Designing a nanobody against a fish CARD domain

The target is a CARD domain-containing protein from Percomorphaceae, a large group of fishes, and our sequence may be just one domain of it. The site is a mostly helical surface, with hydrophobic side chains among charged and polar ones.

Here is the target: MLFSVRSQFVDAVSDPVLNKMLDQLLQQDIINDEEKDSVATKTKADKARTLIDMVRKKGARASSDVIKLIRKLDVHLSEKLHLS

And here is the starting nanobody: QVQLVESGGGLVQPGGSLRLSCAASGFDLEEAENYWVRQAPGKGPEWLSHMSAVGGDTKYTDSVKGRFTISRDNAKNTLYLQMNSLKPDDTAVYYCVAGFELFEFIPYWGQGTQVTVSS

Predicted complex (target, then binder):
């Protein structure tokens, strides 16, 4: 594996999938409105990095739940990251 | 609360077998990278086996390849290490370790279980 999983996620994820992820994380109370709004105007790459950093800071449960969410929303991305 | 709790260690004769268990709480092992690590007296830690998230790809260090098997029961949220053909050199404290590569976490470690291989 030549690139980090973080870099692969940032490169491969689509903006629509990121927006769905943010919507689901808000719905599940993993993030709040202020956190979601903080990424609303960012580029795709910065939005992806910010999402990863927010989830990391929230701990193992949030991290586990986001991996499940990636598998649900984007099978191709999940396979590319070796999450399937 | 995140916990990894190992069990199944003990005293066994050379050539014997043991199965170690690691029960996880606070997250799902299936979504994490899972490892078994051992530390023998006077030596540094040795990373023995790896099971990748979900797909379950496994890797082993040469010293245990063919003798040890990592597996996971997702319904019980439990990781296993089946250890066969045990040698005195396998004597160590064995740790269950889990982390999330995507999030670059410092991995979580269990407290360890002692395995002693002696006549």
């Amino acid at each position: 594996m030549l690139f980090s999983v973080r870099s692969q996620f940032v490169d491969a994820v689509s903006d629509p999938v990121l927006n769905k992820m943010l919507d689901q994380l808000l719905q599940q109370d993993i993030i709040n409105d202020e956190e979601k709004d903080s990424v609303a105007t960012k580029t795709k790459a910065d939005k992806a990095r910010t999402l990863i950093d927010m989830v990391r800071k929230k701990g193992a449960r949030a991290s586990s739940d986001v991996i499940k969410l990636i598998r649900k929303l984007d099978v191709h991305l999940s396979e590319k990251l070796h999450l399937s | 609360q995140v916990q990894l709790v190992e069990s199944g260690g003990g005293l066994v004769q050379p050539g014997g077998s043991l199965r170690l268990s690691c029960a996880a709480s606070g997250f799902d092992l299936e979504e994490a990278e899972n490892y078994w690590v051992r530390q023998a007296p006077g030596k540094g830690p040795e990373w023995l086996s790896h099971m990748s998230a979900v797909g379950g790809d496994t890797k082993y260090t040469d010293s245990v390849k063919g003798r040890f098997t990592i597996s996971r029961d997702n319904a019980k949220n439990t990781l296993y290490l089946q250890m066969n053909s045990l040698k005195p050199d396998d004597t160590a404290v064995y740790y269950c370790v889990a982390g999330f590569e995507l999030f670059e976490f410092i991995p979580y470690w269990g407290q360890g279980t002692q395995v002693t291989v002696s006549s």

Residues are numbered sequentially along each chain, without an antibody numbering scheme. Every structure, and every gain or loss of binding, is computed rather than measured. Each step mutates the binder's parent sequence, meaning the best design so far.

We begin in CDR3 with F105→E. The phenylalanine rests against target R56, G59 and A60. After this mutation, the binder is predicted to hold on to the target far more tightly than the parent sequence does. The glutamate still touches R56 and adds a hydrogen bond to target S63, so a polar, acidic group probably suits this spot beside an arginine. We carry E105 forward.

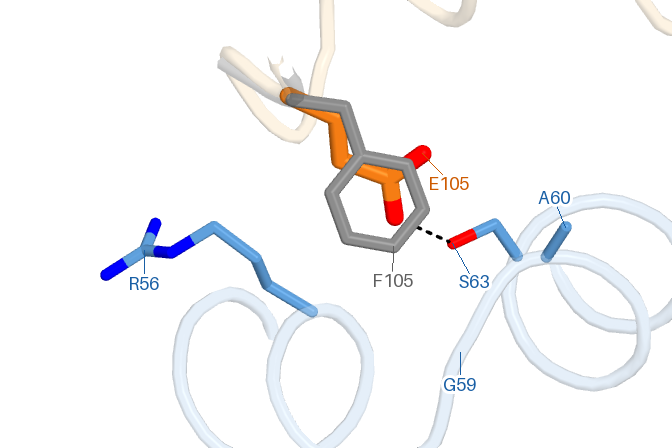
F105→E beside target R56, G59, A60 and S63, with the old side chain gray, the new one orange and target residues blue. In every panel, a dashed line is a polar contact in that particular model; the text goes by what most predictions agree on, which may be fewer bonds.

Step two combines E33→R in CDR1 with E101→Q and F103→Y in CDR3. E33 has no steady contact, E101 touches target V5, and F103 nestles among target I52, V55, S63, V66 and I67, its backbone hydrogen-bonded to R56. The combination is expected to weaken binding greatly, so we drop it. No reliable pose emerges. The tyrosine hydroxyl may suit that greasy pocket poorly, but we cannot separate the three mutations.

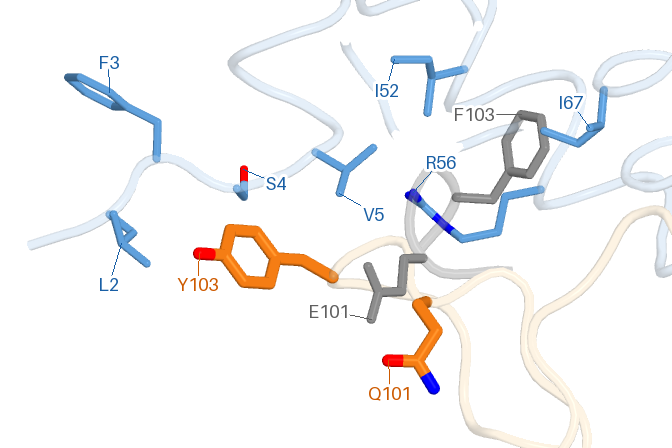
F103→Y and E101→Q, overlaid on the parent pose near target V5, I52, R56 and I67.

Next, F103→R changes that pocket residue alone. The predicted affinity is much lower, and the parent stays. The variant has no dependable pose, plausibly because a charge is costly to bury among valines and isoleucines.

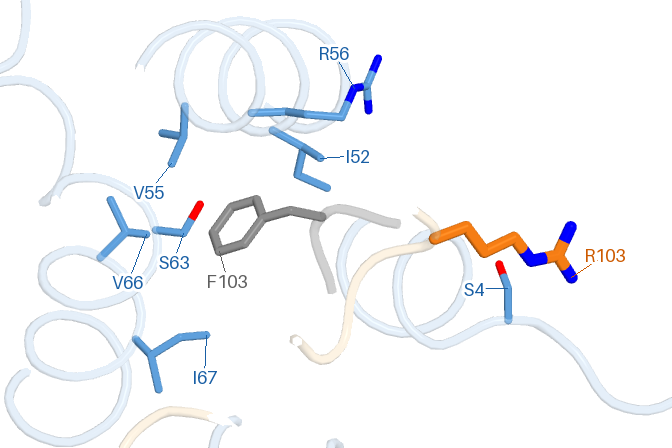
F103→R, overlaid on the parent pose near target I52, V55, V66 and I67.

Step four brings E31→N in CDR1 with G56→D and D57→T in CDR2. E31 lies against target I67 and K68 and forms a salt bridge with R71, while the other two have no steady partner. The modelled binder now holds on more tightly than its parent, and we keep all three. N31 hydrogen-bonds to target S64 and R71, though binder D28 loses its salt bridge to K68. D56 and T57 still make no steady contact. The amide's bonds are a likely source of the gain, but it is not tested alone.

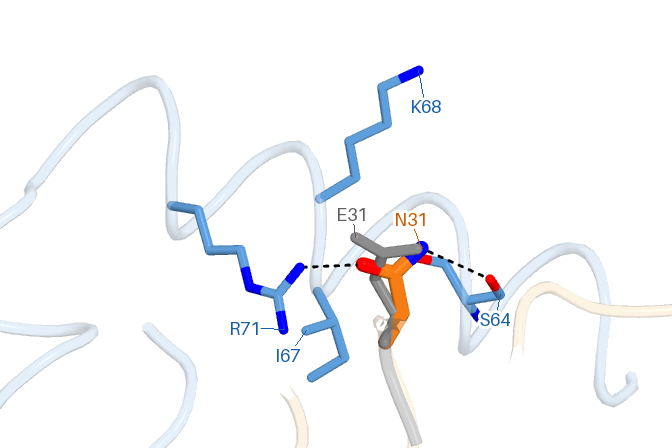
E31→N with target S64, I67, K68 and R71.

Now F103→A trims away the ring that sits between target I52, V55, V66 and I67. This is expected to weaken binding sharply, and we discard it. Alanine keeps the backbone hydrogen bond but touches only target R56, which suggests that filling the pocket is what matters.

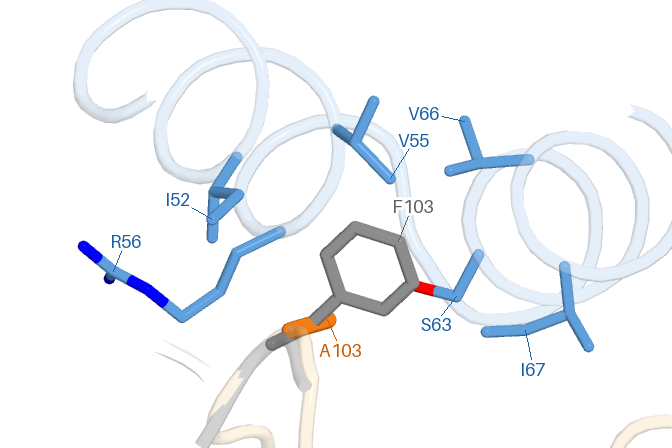
F103→A with target I52, V55, R56, V66 and I67.

Step six, D56→E, lengthens a CDR2 side chain that has no steady contact. The computed affinity is about the same, so D56 stays. The glutamate only grazes target H82, and binder A53 loses touch with target L83. The extra reach apparently offers little.

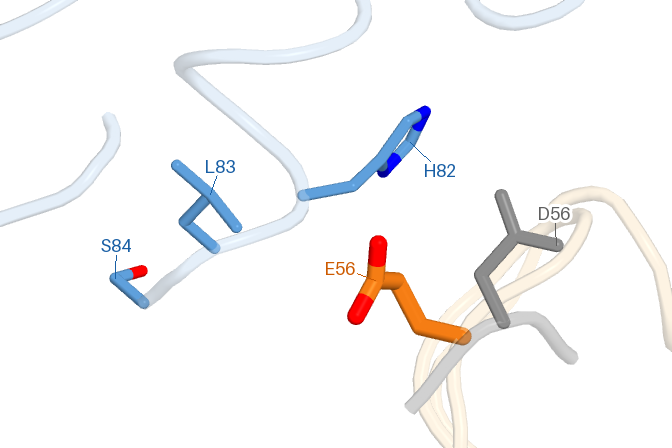
D56→E near target H82, L83 and S84.

Step seven joins D56→E to L102→Y and F103→S. D56 has no steady partner, L102 sits against target V5, F9, I52 and I67, and F103 fills the neighboring pocket. The binder is predicted to hold on far more loosely, and we set it aside. Its placement is uncertain. Since D56→E alone changes little, suspicion falls on the two hydrophobic residues we have replaced.

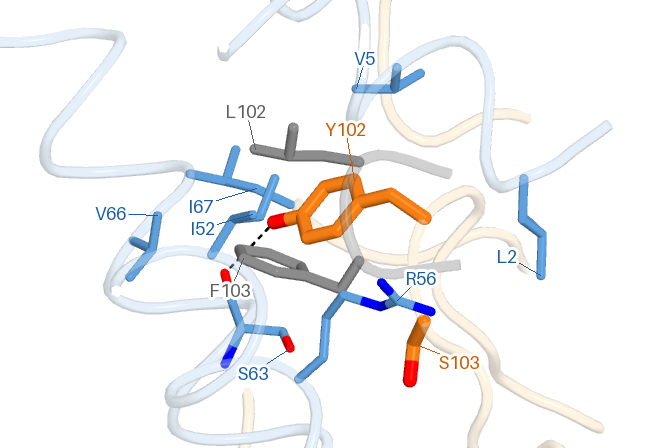
L102→Y and F103→S near target V5, I52, V66 and I67.

Then come D28→Y and F103→Y. In CDR1, D28 forms a salt bridge with target R61 and a backbone hydrogen bond to S64, while F103 occupies its pocket. The pair is expected to weaken binding greatly, and the parent stands. There is no trustworthy pose; losing the charge pair, adding a hydroxyl to the pocket, or both could be responsible.

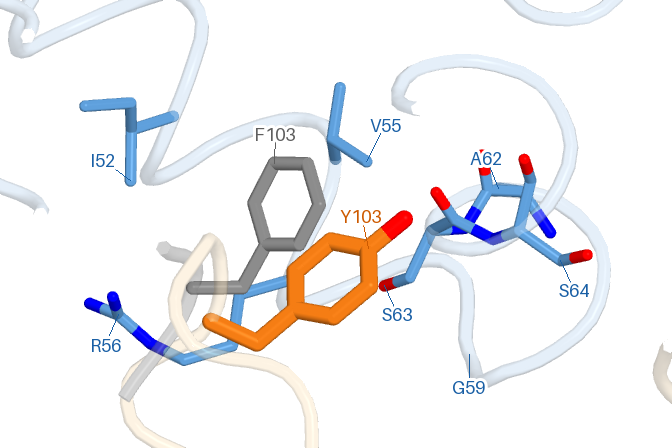
F103→Y, overlaid on the parent pose near target I52, V55, R56 and S63.

Step nine pairs F103→L, in the same pocket, with E104→Y, where the glutamate leans on target R6. The predicted affinity is much lower, so neither is kept. Leucine reaches target I52, V55 and S63 but misses V66 and I67. Tyrosine stays against R6 and hydrogen-bonds to target S4. An underfilled pocket may be the trouble, though removing an acid beside R6 could also contribute.

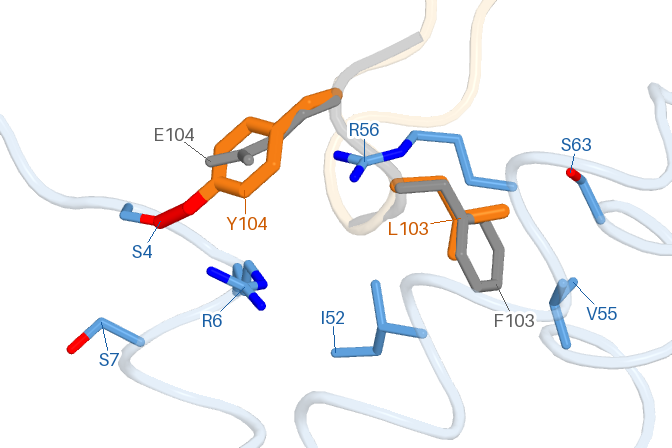
F103→L and E104→Y with target S4, R6, I52, V55 and S63.

Step ten makes G26→P, V54→I and F103→Y. G26 in CDR1 brushes target A60 and R61, V54 in CDR2 touches target S84, and F103 is in its pocket. The binder is predicted to grip far more loosely, and we move on without it. No convincing pose appears. Every variant with Y103 has fared this way, though always alongside other mutations.

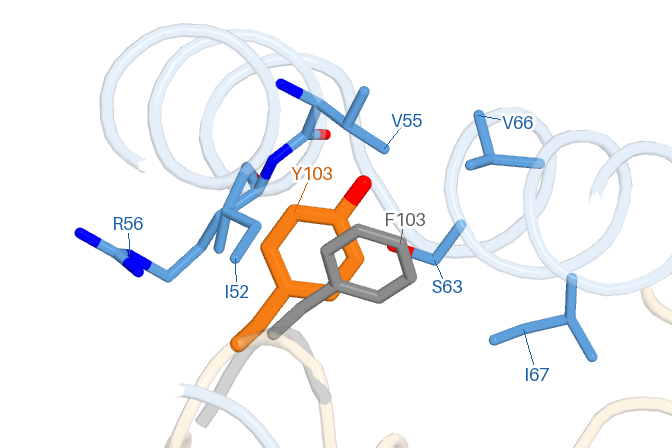
F103→Y, overlaid on the parent pose near target I52, V55, V66 and I67.

Next are G26→D, N31→S and L102→R. G26 skims target A60 and R61, N31 hydrogen-bonds to S64 and R71, and L102 covers the patch around V5 and F9. These mutations are expected to weaken binding severely and are dropped. Without a reliable pose we can only infer a cause, perhaps the arginine's charge on a hydrophobic surface.

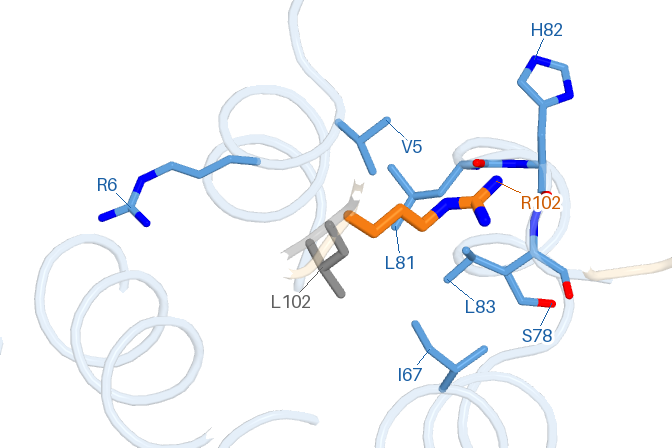
L102→R, overlaid on the parent pose near target V5, R6 and I67.

In step twelve we have V54→F and E101→P. The valine touches target S84, and the glutamate touches V5. The computed affinity is higher, and this becomes the parent sequence. F54 lies across target I67, K68 and R71, while P101 stays on V5. Binder D56 and E104 gain salt bridges to target R71 and R6 respectively, although D56 also nears the like-charged target E79, and binder E30 and N31 lose their hydrogen bonds to R71. The ring's broader packing may help, and so may a loop stiffened by proline.

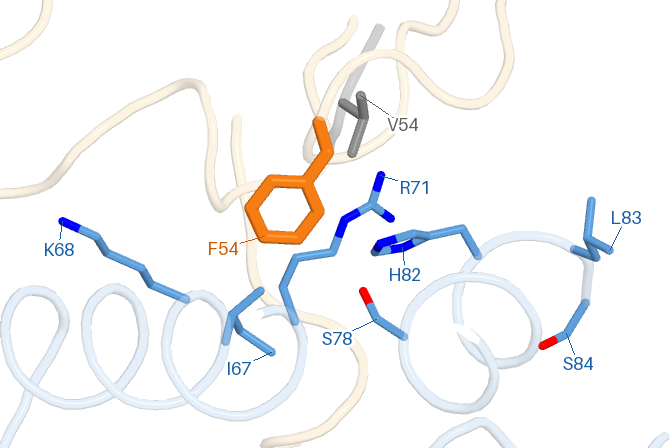
V54→F with target I67, K68, R71 and S84.

Step thirteen makes L102→Y, E105→K and Y108→M, all in CDR3. L102 covers the hydrophobic patch, E105 hydrogen-bonds to target S63, and Y108 rests on target A60. The binder is predicted to hold on much more loosely, so the parent remains. The pose is unresolved. Lysine near target R56 could be repelled, and tyrosine could crowd the patch.

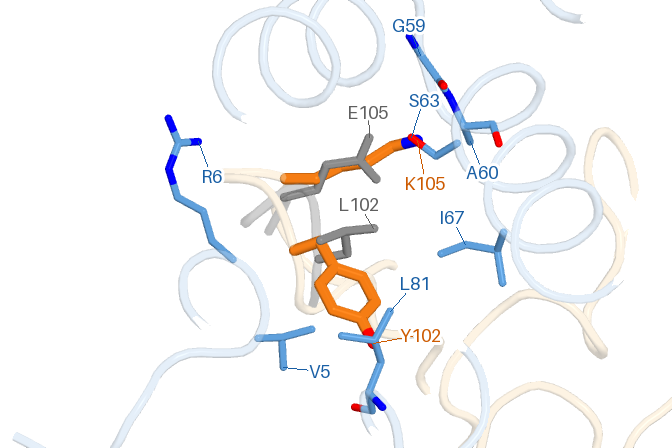
L102→Y and E105→K, overlaid on the parent pose near target V5, A60, S63 and I67.

Now consider S52→I, F54→L and Y108→R. In CDR2, S52 touches target H82 and F54 spans I67, K68 and R71; Y108 sits on A60. The set is expected to weaken binding, and we leave it behind. Binder I52 and R108 hardly reach their partners, L54 retains only R71, and the D56 salt bridge goes. The hydrogen bonds from E30 and N31 to R71 return, but apparently cannot make up for thinner packing.

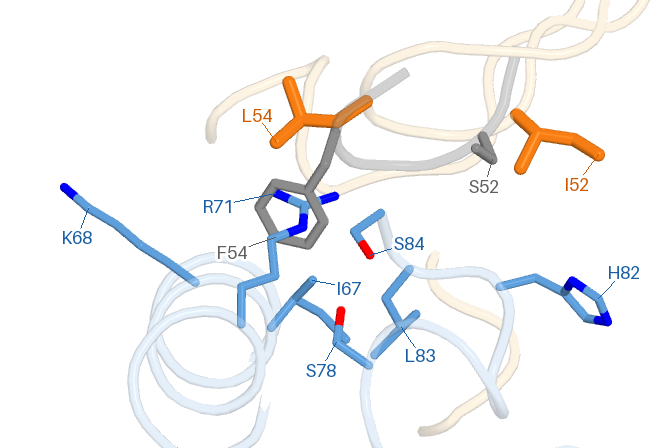
F54→L and S52→I with target I67, K68, R71 and H82.

Step fifteen is F27→S, at a CDR1 ring that touches only target A60. The predicted affinity is much lower, and F27 stays. Serine makes no steady contact and the pose shifts. Binder D28 and N31 lose their hydrogen bonds to target S64, while binder E33 and Y35 find contacts elsewhere. So the ring may hold CDR1 in shape, a larger job than its contact suggests.

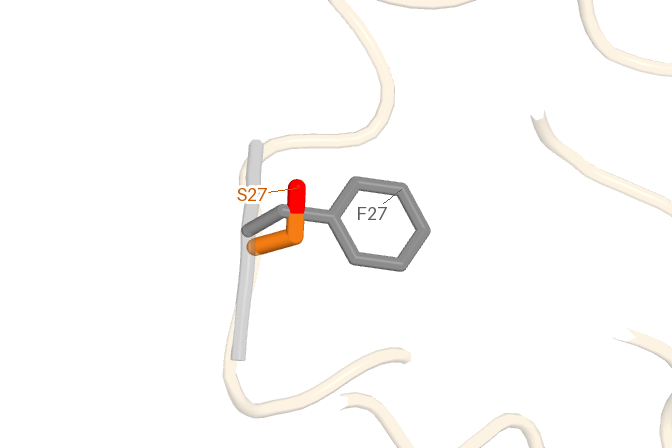
F27→S, with the old binder laid onto the new pose and no target residue close enough to draw.

Step sixteen combines N31→V and F54→Q. N31 hydrogen-bonds to target S64, and F54 lies over I67, K68 and R71. The modelled binder holds on far more loosely, and we keep the parent. Valine preserves the packing but lacks the hydrogen bonds, and glutamine touches target S84 instead. The D56 salt bridge and L102's contact with I67 also go. These losses probably outweigh new polar contacts from binder G26 and D28.

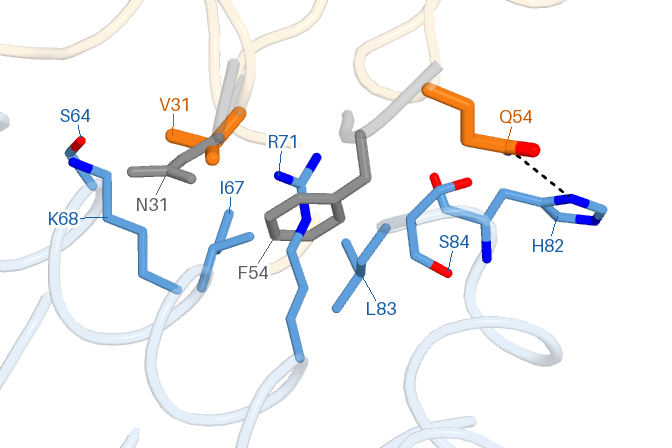
N31→V and F54→Q with target S64, I67, K68, R71 and S84.

The best design overall is therefore the one from step twelve, carrying E31→N, V54→F, G56→D, D57→T, E101→P and F105→E. It has a confidently modelled interface and is predicted to bind far better than the start.

Here is its sequence: QVQLVESGGGLVQPGGSLRLSCAASGFDLENAENYWVRQAPGKGPEWLSHMSAFGDTTKYTDSVKGRFTISRDNAKNTLYLQMNSLKPDDTAVYYCVAGFPLFEEIPYWGQGTQVTVSS

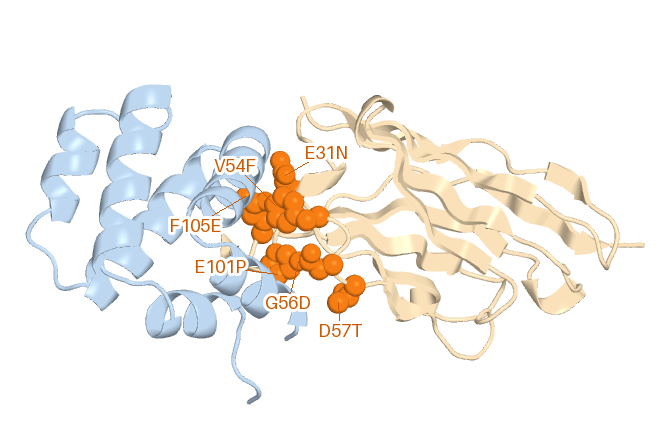
The final complex, with the target pale blue, the binder pale orange and side chains that differ from the start as orange spheres.

So what does this target want? The predictions favor a hydrophobic center in CDR3, with binder F103 filling the pocket of target I52, V55, V66 and I67, and L102 covering V5 and F9. Around it they favor polar partners: binder E105 for target S63, N31 for S64, and the acids D28, D56 and E104 for R61, R71 and R6. They also favor aromatic rings at binder positions 27, probably supporting CDR1, and 54, lying across target I67, K68 and R71.

The evidence is firmest for F103, F27 and E105, each tested alone; the rest comes from contacts and combined mutations. Above all, the predictions argue against shrinking or charging F103 and against trading F27 for a small polar residue. More tentatively, they discourage tyrosine at 102 or 103 and positive charge at 102 or 105.